# Mutating a nanobody against a Marinobacterium CopC domain protein

The target was a CopC domain-containing protein from Marinobacterium, and the sequence used may be just one domain of it. All structures and binding effects described here were computed, and none was measured. Residues are numbered sequentially along each chain, without an antibody numbering scheme.

Target sequence: MKTLKSIIAAGLIALSAPAIAHTDMMESHPMDGAMMMEPVKNVEMTFGMDVRLVNVRVIDSSNKPVSIGFSPMTEPAKNFSVPMPMLKPDTYKVDWTAMGEDGHKMTGSFQFMQH

Starting nanobody: QVQLVESGGGLVQAGGSLRLSCTASGRTVSIKTAAWFRQAPGKEREFLATVFFNVGSTYYMDSVKGRFTISRDKGKNTVYLQMDSLKPEDTAVYYCTAFLYGPNSQFYWGQGTQVTVSS

Backbone model:
């Protein structure tokens, strides 16, 4: 069973900062596994260090890419906000690639449900 | 294989109660978040309530707040919906959904369980 509707469950997400252990701590809104009831207008990512966000890809439950018009930023930053189109009720996976200032490449993903 | 299985639906008179259960089956999976939805014939699927399994915090839609209680049992990988003071308007197929951590972390949906409330 896979597909169908998404919903918000992020109303009480206290953004407790976990201790930054070693590398590449990334926190997102929507949080990984969140069920969003309000329209997600931006995906926000916060890293534990300055990075260049090189790539972001959003796919739906049918593995179809969502057109987001992402352009890599030229300056390193810790916080990024990526505008979303109007998302239909579905589950979405966000794949991201970032580069540290030392050239270290980092990748990851998170998922959320849009209702 | 990984599945969510609902149970506890049925026919009940108005004012009555039912308890729905939804269990994640499969080795090495655990529920991170879970929710209950319902869908009446010809209507859009409607969100009802959600629970975060780690801390147990909950959120409810106003239409069911005070009548429905969502709860979880981490050890049994199970989410419940206690439905009290049922009304004919609560008649629908009830679905659970959950984000499961595991070898392939993703959202899953159950097959649904029918709840029918007679006047």
């Amino acid at each position: 069973m896979k597909t169908l509707k998404s919903i918000i469950a992020a109303g009480l997400i206290a953004l407790s900062a976990p201790a930054i252990a070693h590398t590449d701590m990334m926190e997102s809104h929507p949080m990984d596994g969140a069920m969003m009831m309000e329209p997600v207008k931006n995906v926000e990512m916060t890293f534990g260090m300055d990075v260049r966000l090189v790539n972001v890809r959003v796919i739906d439950s049918s593995n179809k890419p969502v057109s987001i018009g992402f352009s890599p930023m030229t300056e390193p930053a810790k916080n990024f906000s990526v505008p979303m189109p109007m998302l239909k009720p579905d589950t979405y996976k966000v794949d991201w690639t970032a580069m540290g200032e030392d050239g270290h490449k980092m990748t990851g993903s998170f998922q959320f449900m849009q209702h | 294989q990984v599945q969510l299985v609902e149970s506890g639906g049925g026919l009940v008179q108005a004012g009555g109660s039912l308890r729905l259960s939804c269990t994640a089956s499969g080795r090495t999976v655990s529920i991170k978040t879970a929710a209950w939805f319902r869908q009446a014939p010809g209507k859009e699927r409607e969100f009802l309530a959600t629970v975060f399994f780690n801390v147990g915090s909950t959120y409810y839609m106003d239409s069911v707040k005070g009548r429905f209680t969502i709860s979880r049992d981490k050890g049994k990988n199970t989410v419940y919906l206690q439905m009290d003071s049922l009304k004919p308007e609560d008649t629908a197929v009830y679905y659970c959904t959950a984000f499961l951590y595991g070898p392939n972390s993703q959202f899953y949906w159950g097959q649904g369980t029918q709840v029918t409330v007679s006047s």

The starting design sat against the target's methionine-rich loop from Asp32 to Met37 and its final stretch from Gln111 to His115. In CDR1, Lys32 and Thr33 hydrogen-bonded to the backbone of target Asp32 and Gly33, respectively, while binder Phe47, Tyr59 and Met61 gathered around target Met37. In CDR3, Phe99 lay against target Gly33 and Gln111, and Phe107 reached from the target's loop across to its strands. Framework Phe37 and Trp109 met target His115 and Met113, respectively.

Trial 1. Asparagine in place of Tyr101, with histidine in place of Tyr108, was predicted to be harmless but no better than the baseline, meaning the best design so far. Tyr101 had only grazed target Asp32, and Tyr108 and both replacements had no stable partner, which may explain the tolerance at these CDR3 sites. The pose shifted, bringing binder Phe37 onto target Met113 and binder Phe47 onto target His115. The starting design stayed the baseline.

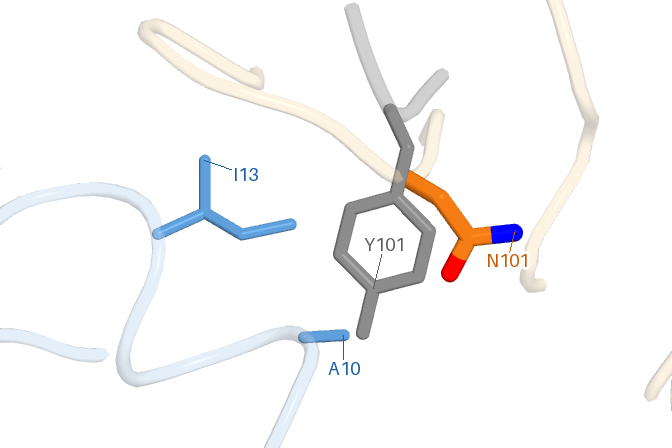
Asparagine in place of Tyr101 is shown with target Ala10 and Ile13, with the old side chain gray, the new one orange and the target's residues blue. Only one of the repeated predictions is pictured each time, with dashes for its possible hydrogen bonds; the text follows the consensus of the predictions, so the two can differ.

Trial 2. Phenylalanine in place of Lys32, with histidine in place of Thr50, was predicted to boost binding greatly. In CDR2, Thr50 had scarcely reached target Met35, whereas His50 rested against Met35 and His115 and hydrogen-bonded to the latter. Phe32 gave up the lysine's hydrogen bond and only brushed target Gly33. As the pose moved, binder Thr33 traded its hydrogen bond for contact with target Met35. The larger, polar ring at position 50 is a plausible source of the gain, though neither mutation was tested alone. Both entered the baseline.

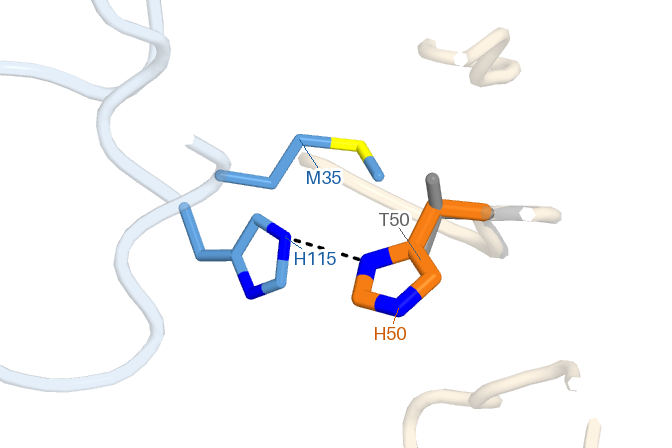
Histidine in place of Thr50 is shown with target Met35 and His115.

Trial 3. Tryptophan in place of Thr33, lysine in place of Ala34 and methionine in place of Val51 together ranked far worse. Thr33 had lain against target Met35, which Ala34 in CDR1 and Val51 in CDR2 touched only lightly. The variant could not be placed reliably on the target. Three larger side chains may have crowded the interface or disturbed the nanobody's fold, and none was kept.

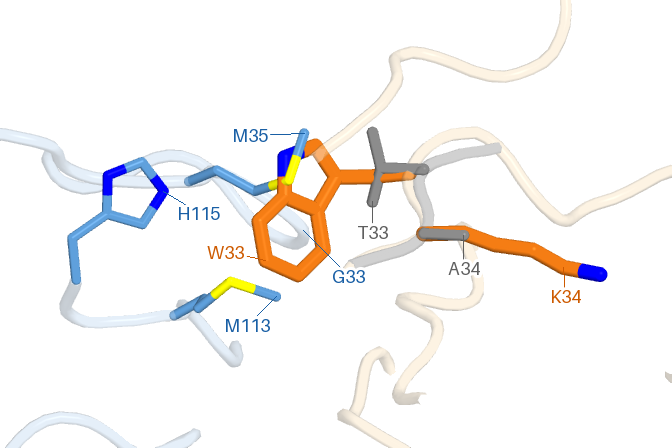
Tryptophan in place of Thr33 and lysine in place of Ala34 are shown with target Gly33, Met35, Met113 and His115.

Trial 4. Arginine in place of Phe99 was predicted to weaken binding severely. The CDR3 ring had covered target Asp32 and Gly33, and without it no dependable pose emerged. Arginine might seem a natural partner for aspartate, but the result suggests that a flat ring against this loop mattered more than an opposite charge. Phe99 stayed.

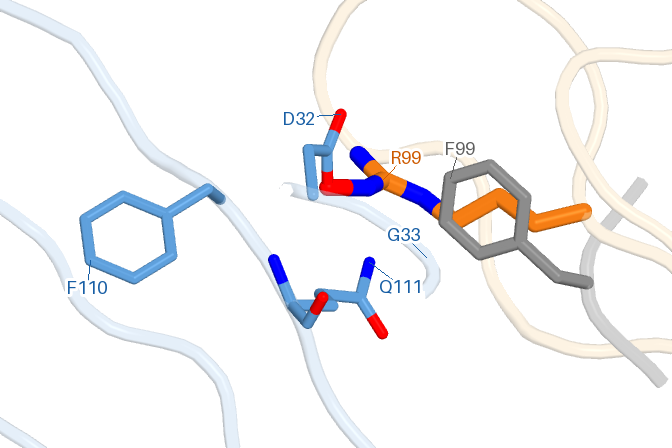
Arginine in place of Phe99 is shown with target Asp32, Gly33, Phe110 and Gln111.

Trial 5. Leucine in place of Phe99, with methionine in place of Ser105, was predicted to be very harmful. The pair removed the ring over target Asp32 and Gly33 and enlarged a CDR3 residue that had just skimmed target Gln111. The resulting pose was uncertain, and this trial alone could not apportion the loss. Both mutations were dropped.

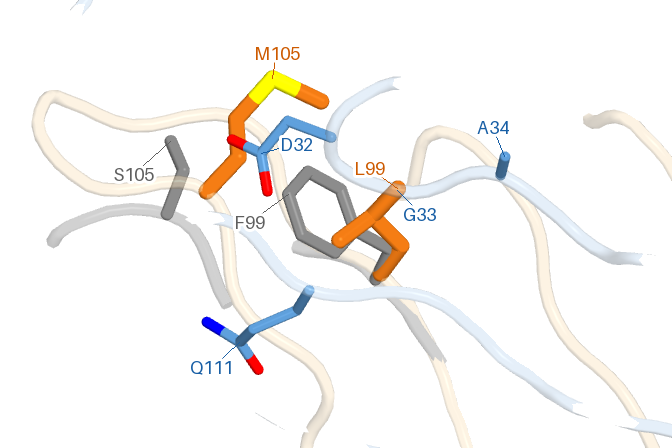
Leucine in place of Phe99 and methionine in place of Ser105 are shown with target Asp32, Gly33, Ala34 and Gln111.

Trial 6. Aspartate in place of Thr97 ranked far worse and was discarded. The threonine, at the base of CDR3, had made light contact with target Thr91 and Met113, while the variant had no trustworthy placement. A likely reason is the cost of stripping water from a carboxylate beside a hydrophobic methionine.

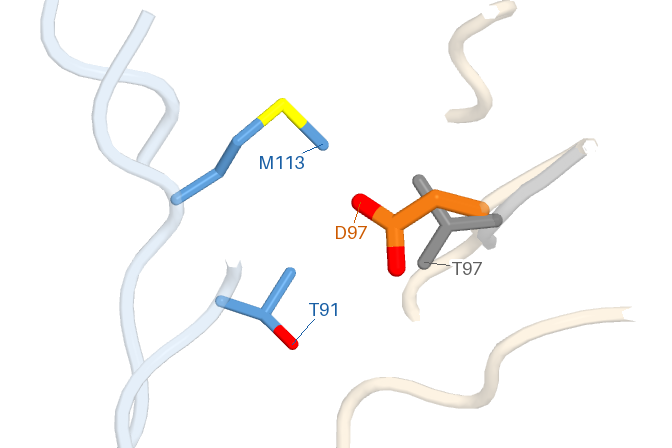
Aspartate in place of Thr97 is shown with target Thr91 and Met113.

Trial 7. Serine in place of Tyr59 was predicted to diminish binding. The CDR2 tyrosine had spanned target Met37 and His115, but serine reached only Met37. Binder Phe47 also lost its contact with target Met113, as did binder Phe52 with target Met35, so the small side chain may have loosened the surrounding packing. The baseline was unchanged.

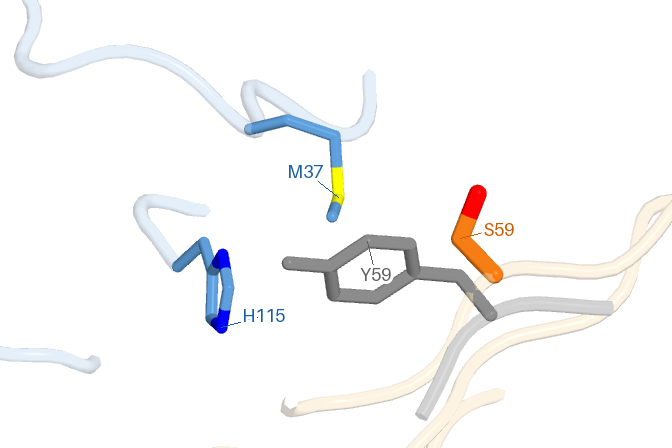
Serine in place of Tyr59 is shown with target Met37 and His115.

Trial 8. Leucine in place of Phe99, this time alone, ranked far worse. No reliable pose replaced the one in which the ring had rested on target Asp32 and Gly33, so this mutation could have been enough to explain trial 5. Leucine is hydrophobic but branched, which suggests that the site depended on aromatic shape or size. The baseline kept Phe99.

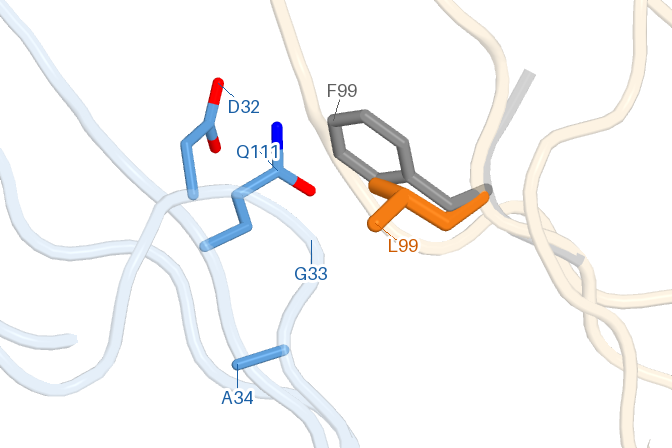
Leucine in place of Phe99 is shown with target Asp32, Gly33, Ala34 and Gln111.

Trial 9. Leucine in place of Phe32, with histidine in place of Ser105, was predicted to be harmful. Leu32 lost the phenylalanine's faint touch on target Gly33, while His105 grazed target Asp32 as well as the Gln111 that serine had skimmed. These small differences did not clearly explain the loss. Neither mutation was carried forward.

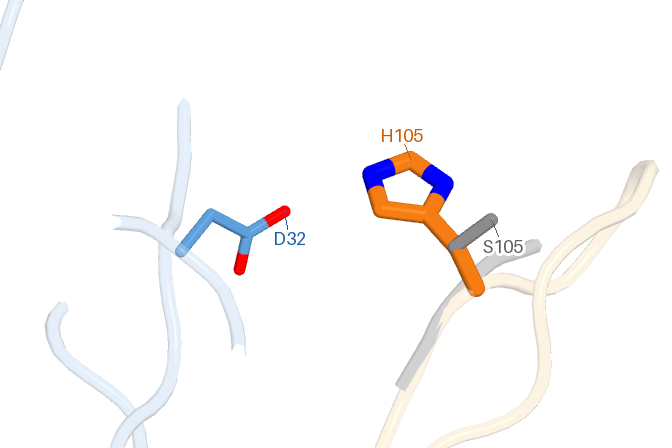
Histidine in place of Ser105 is shown with target Asp32.

Trial 10. Tyrosine in place of Phe52 was predicted to strengthen binding greatly. The CDR2 phenylalanine had leaned on target Met35, whereas tyrosine lay against target Ala34 and hydrogen-bonded to the Met35 backbone. The pose shifted, so that binder Phe32 settled onto target Met31 and Gly33 and binder Thr33 regained its bond to the Gly33 backbone. Some contacts were lost, including those from the framework to target Lys88 and Pro89. The only chemical addition was a hydroxyl group, which probably anchored the binder to the loop's exposed backbone. This design became the baseline.

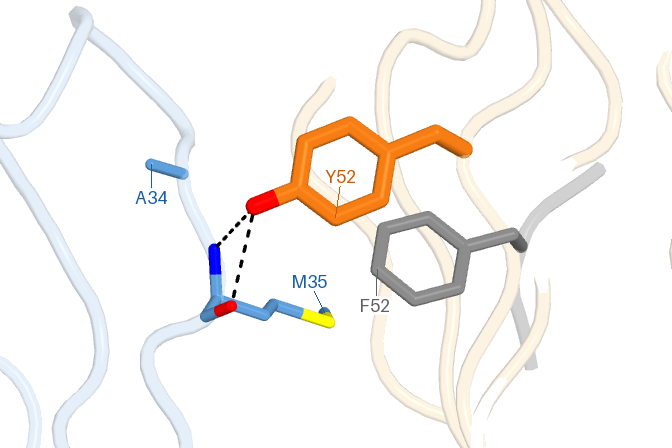
Tyrosine in place of Phe52 is shown with target Ala34 and Met35.

Trial 11. Tryptophan in place of Phe53, with arginine in place of Phe99, ranked far worse. Phe53 in CDR2 had made no lasting contact, but Phe99 had been lying against target Asp32, Gly33 and Gln111. The variant's placement was unreliable. Trial 4 made arginine the likelier cause, though tryptophan's effect was not isolated, and both were set aside.

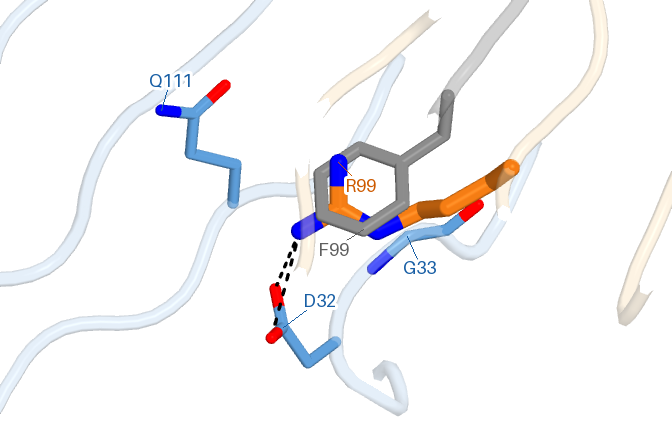
Arginine in place of Phe99 is shown with target Asp32, Gly33 and Gln111.

Trial 12. Isoleucine in place of Phe32, asparagine in place of Tyr59 and threonine in place of Gln106 were together predicted to be helpful. Ile32 met target Pro18 instead of Met31 and Gly33, and Asn59 preserved the contact with target Met37. In CDR3, Thr106 hydrogen-bonded to target Gln111, which the longer glutamine had hardly touched. The new bond or the hydrophobic contact with proline may have contributed, but no single mutation could be credited. All three joined the baseline.

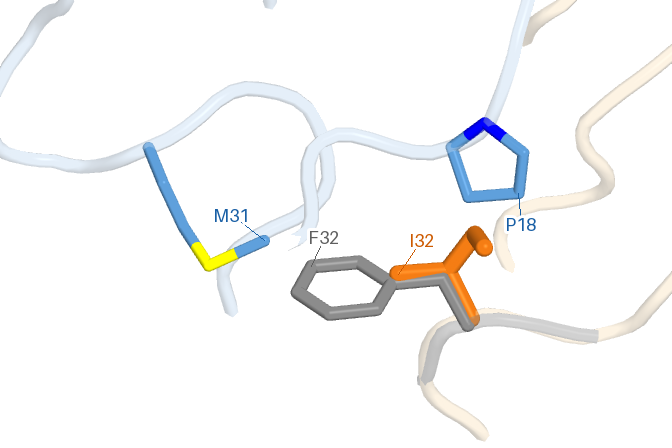
Isoleucine in place of Phe32 is shown with target Pro18 and Met31.

Trial 13. Valine in place of Phe107 was predicted to diminish binding sharply. This CDR3 ring had bridged target Gly33 and Met35 in the loop and Thr91, Gln111, Phe112 and Met113 in the strands. Valine was probably too short to span that surface, and the variant found no convincing pose. Phe107 was retained.

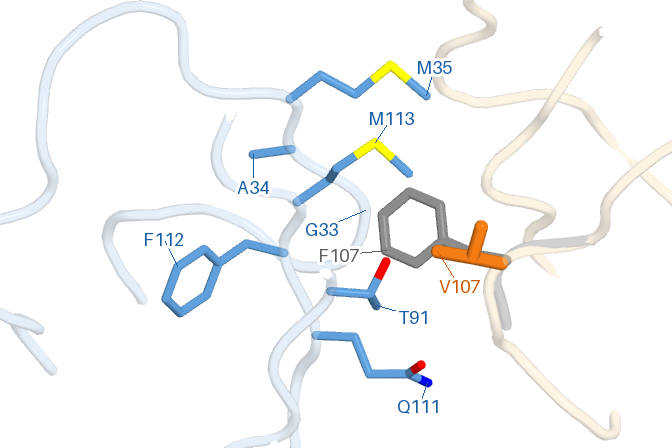
Valine in place of Phe107 is shown with target Gly33, Met35, Thr91, Gln111, Phe112 and Met113.

Trial 14. Phenylalanine in place of Tyr101 ranked about level with the baseline. The tyrosine had rested on target Pro18, while phenylalanine held no consistent contact. As in trial 1, this CDR3 position seemed to contribute little, and the baseline stood.

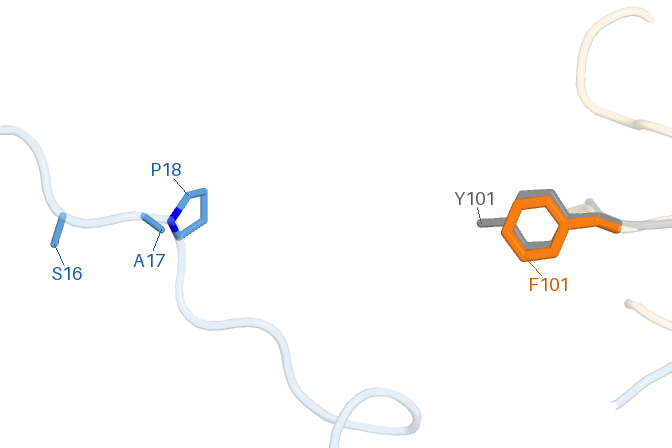
Phenylalanine in place of Tyr101 is shown with target Ser16, Ala17 and Pro18.

Trial 15. Tyrosine in place of Ile32, asparagine in place of Tyr52 and proline in place of Phe107 were predicted to weaken binding drastically. The original residues had supplied, respectively, contact with target Pro18, the bond to the target's Met35 backbone and the bridge from loop to strands. No credible pose remained. Earlier trials pointed to the two lost rings as likely causes, and proline may also have distorted CDR3. None of the mutations was kept.

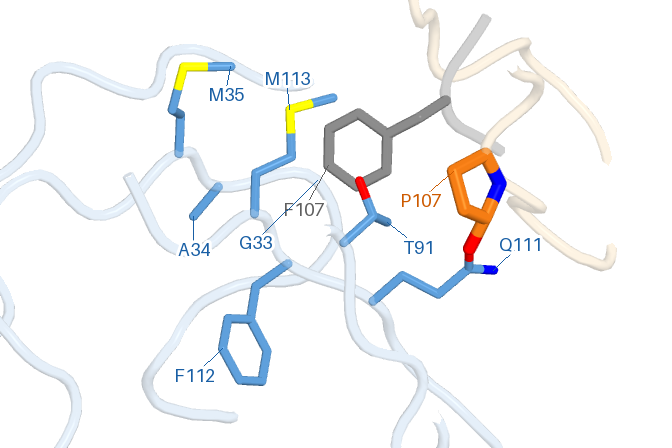
Proline in place of Phe107 is shown with target Gly33, Met35, Thr91, Gln111, Phe112 and Met113.

Trial 16. Arginine in place of Asn59, with valine in place of Phe99, ranked far worse. Asn59 had sat against target Met37, and Phe99 against target Asp32, Gly33 and Gln111, but the variant's pose was too uncertain to interpret. The loss matched every other replacement of Phe99, although a long, charged side chain beside target Met37 may have added to it. Both mutations were dropped.

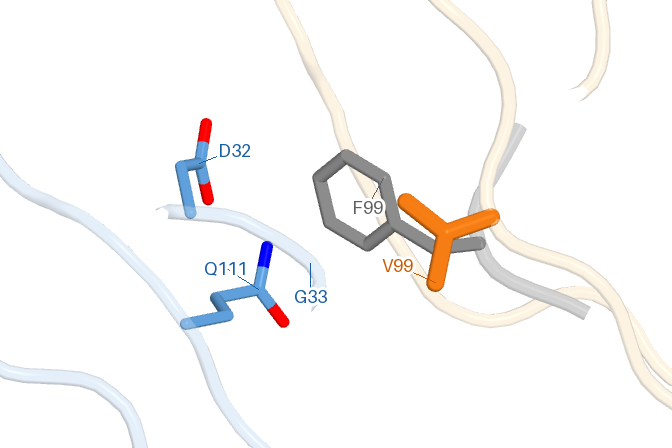
Valine in place of Phe99 is shown with target Asp32, Gly33 and Gln111.

The best design overall came from trial 12 and differed from the start by Ile32, His50, Tyr52, Asn59 and Thr106. It ranked far better than the starting nanobody, and its interface was predicted with confidence.

Final nanobody: QVQLVESGGGLVQAGGSLRLSCTASGRTVSIITAAWFRQAPGKEREFLAHVYFNVGSTNYMDSVKGRFTISRDKGKNTVYLQMDSLKPEDTAVYYCTAFLYGPNSTFYWGQGTQVTVSS

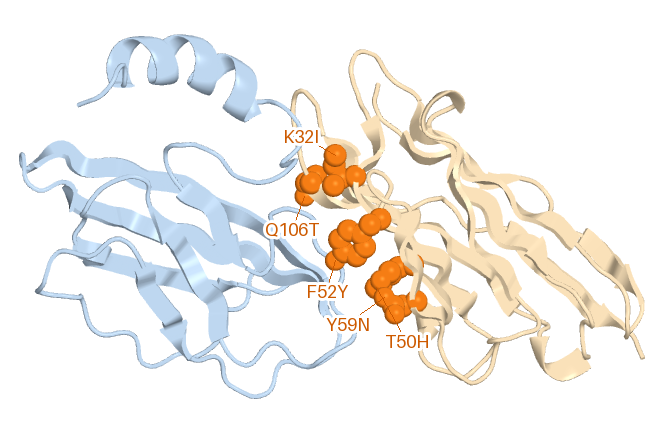
The whole final complex is shown with the target pale blue, the binder pale orange and the side chains that differ from the start as orange spheres.

Against this target, the predictions favored two aromatic rings in CDR3: Phe99 over target Asp32, Gly33 and Gln111, and Phe107 between the target's loop and strands. In CDR2 they favored rings that could both pack and hydrogen-bond, most clearly Tyr52 at the target's Met35 backbone, and probably His50 at target His115. Hydrophobic Ile32 and the small polar Asn59 and Thr106 were favored as a set, while binder position 101 tolerated both replacements tried. The predictions disfavored giving up either CDR3 ring, placing aspartate at binder position 97 or serine at 59, and enlarging positions 33, 34 and 51 together.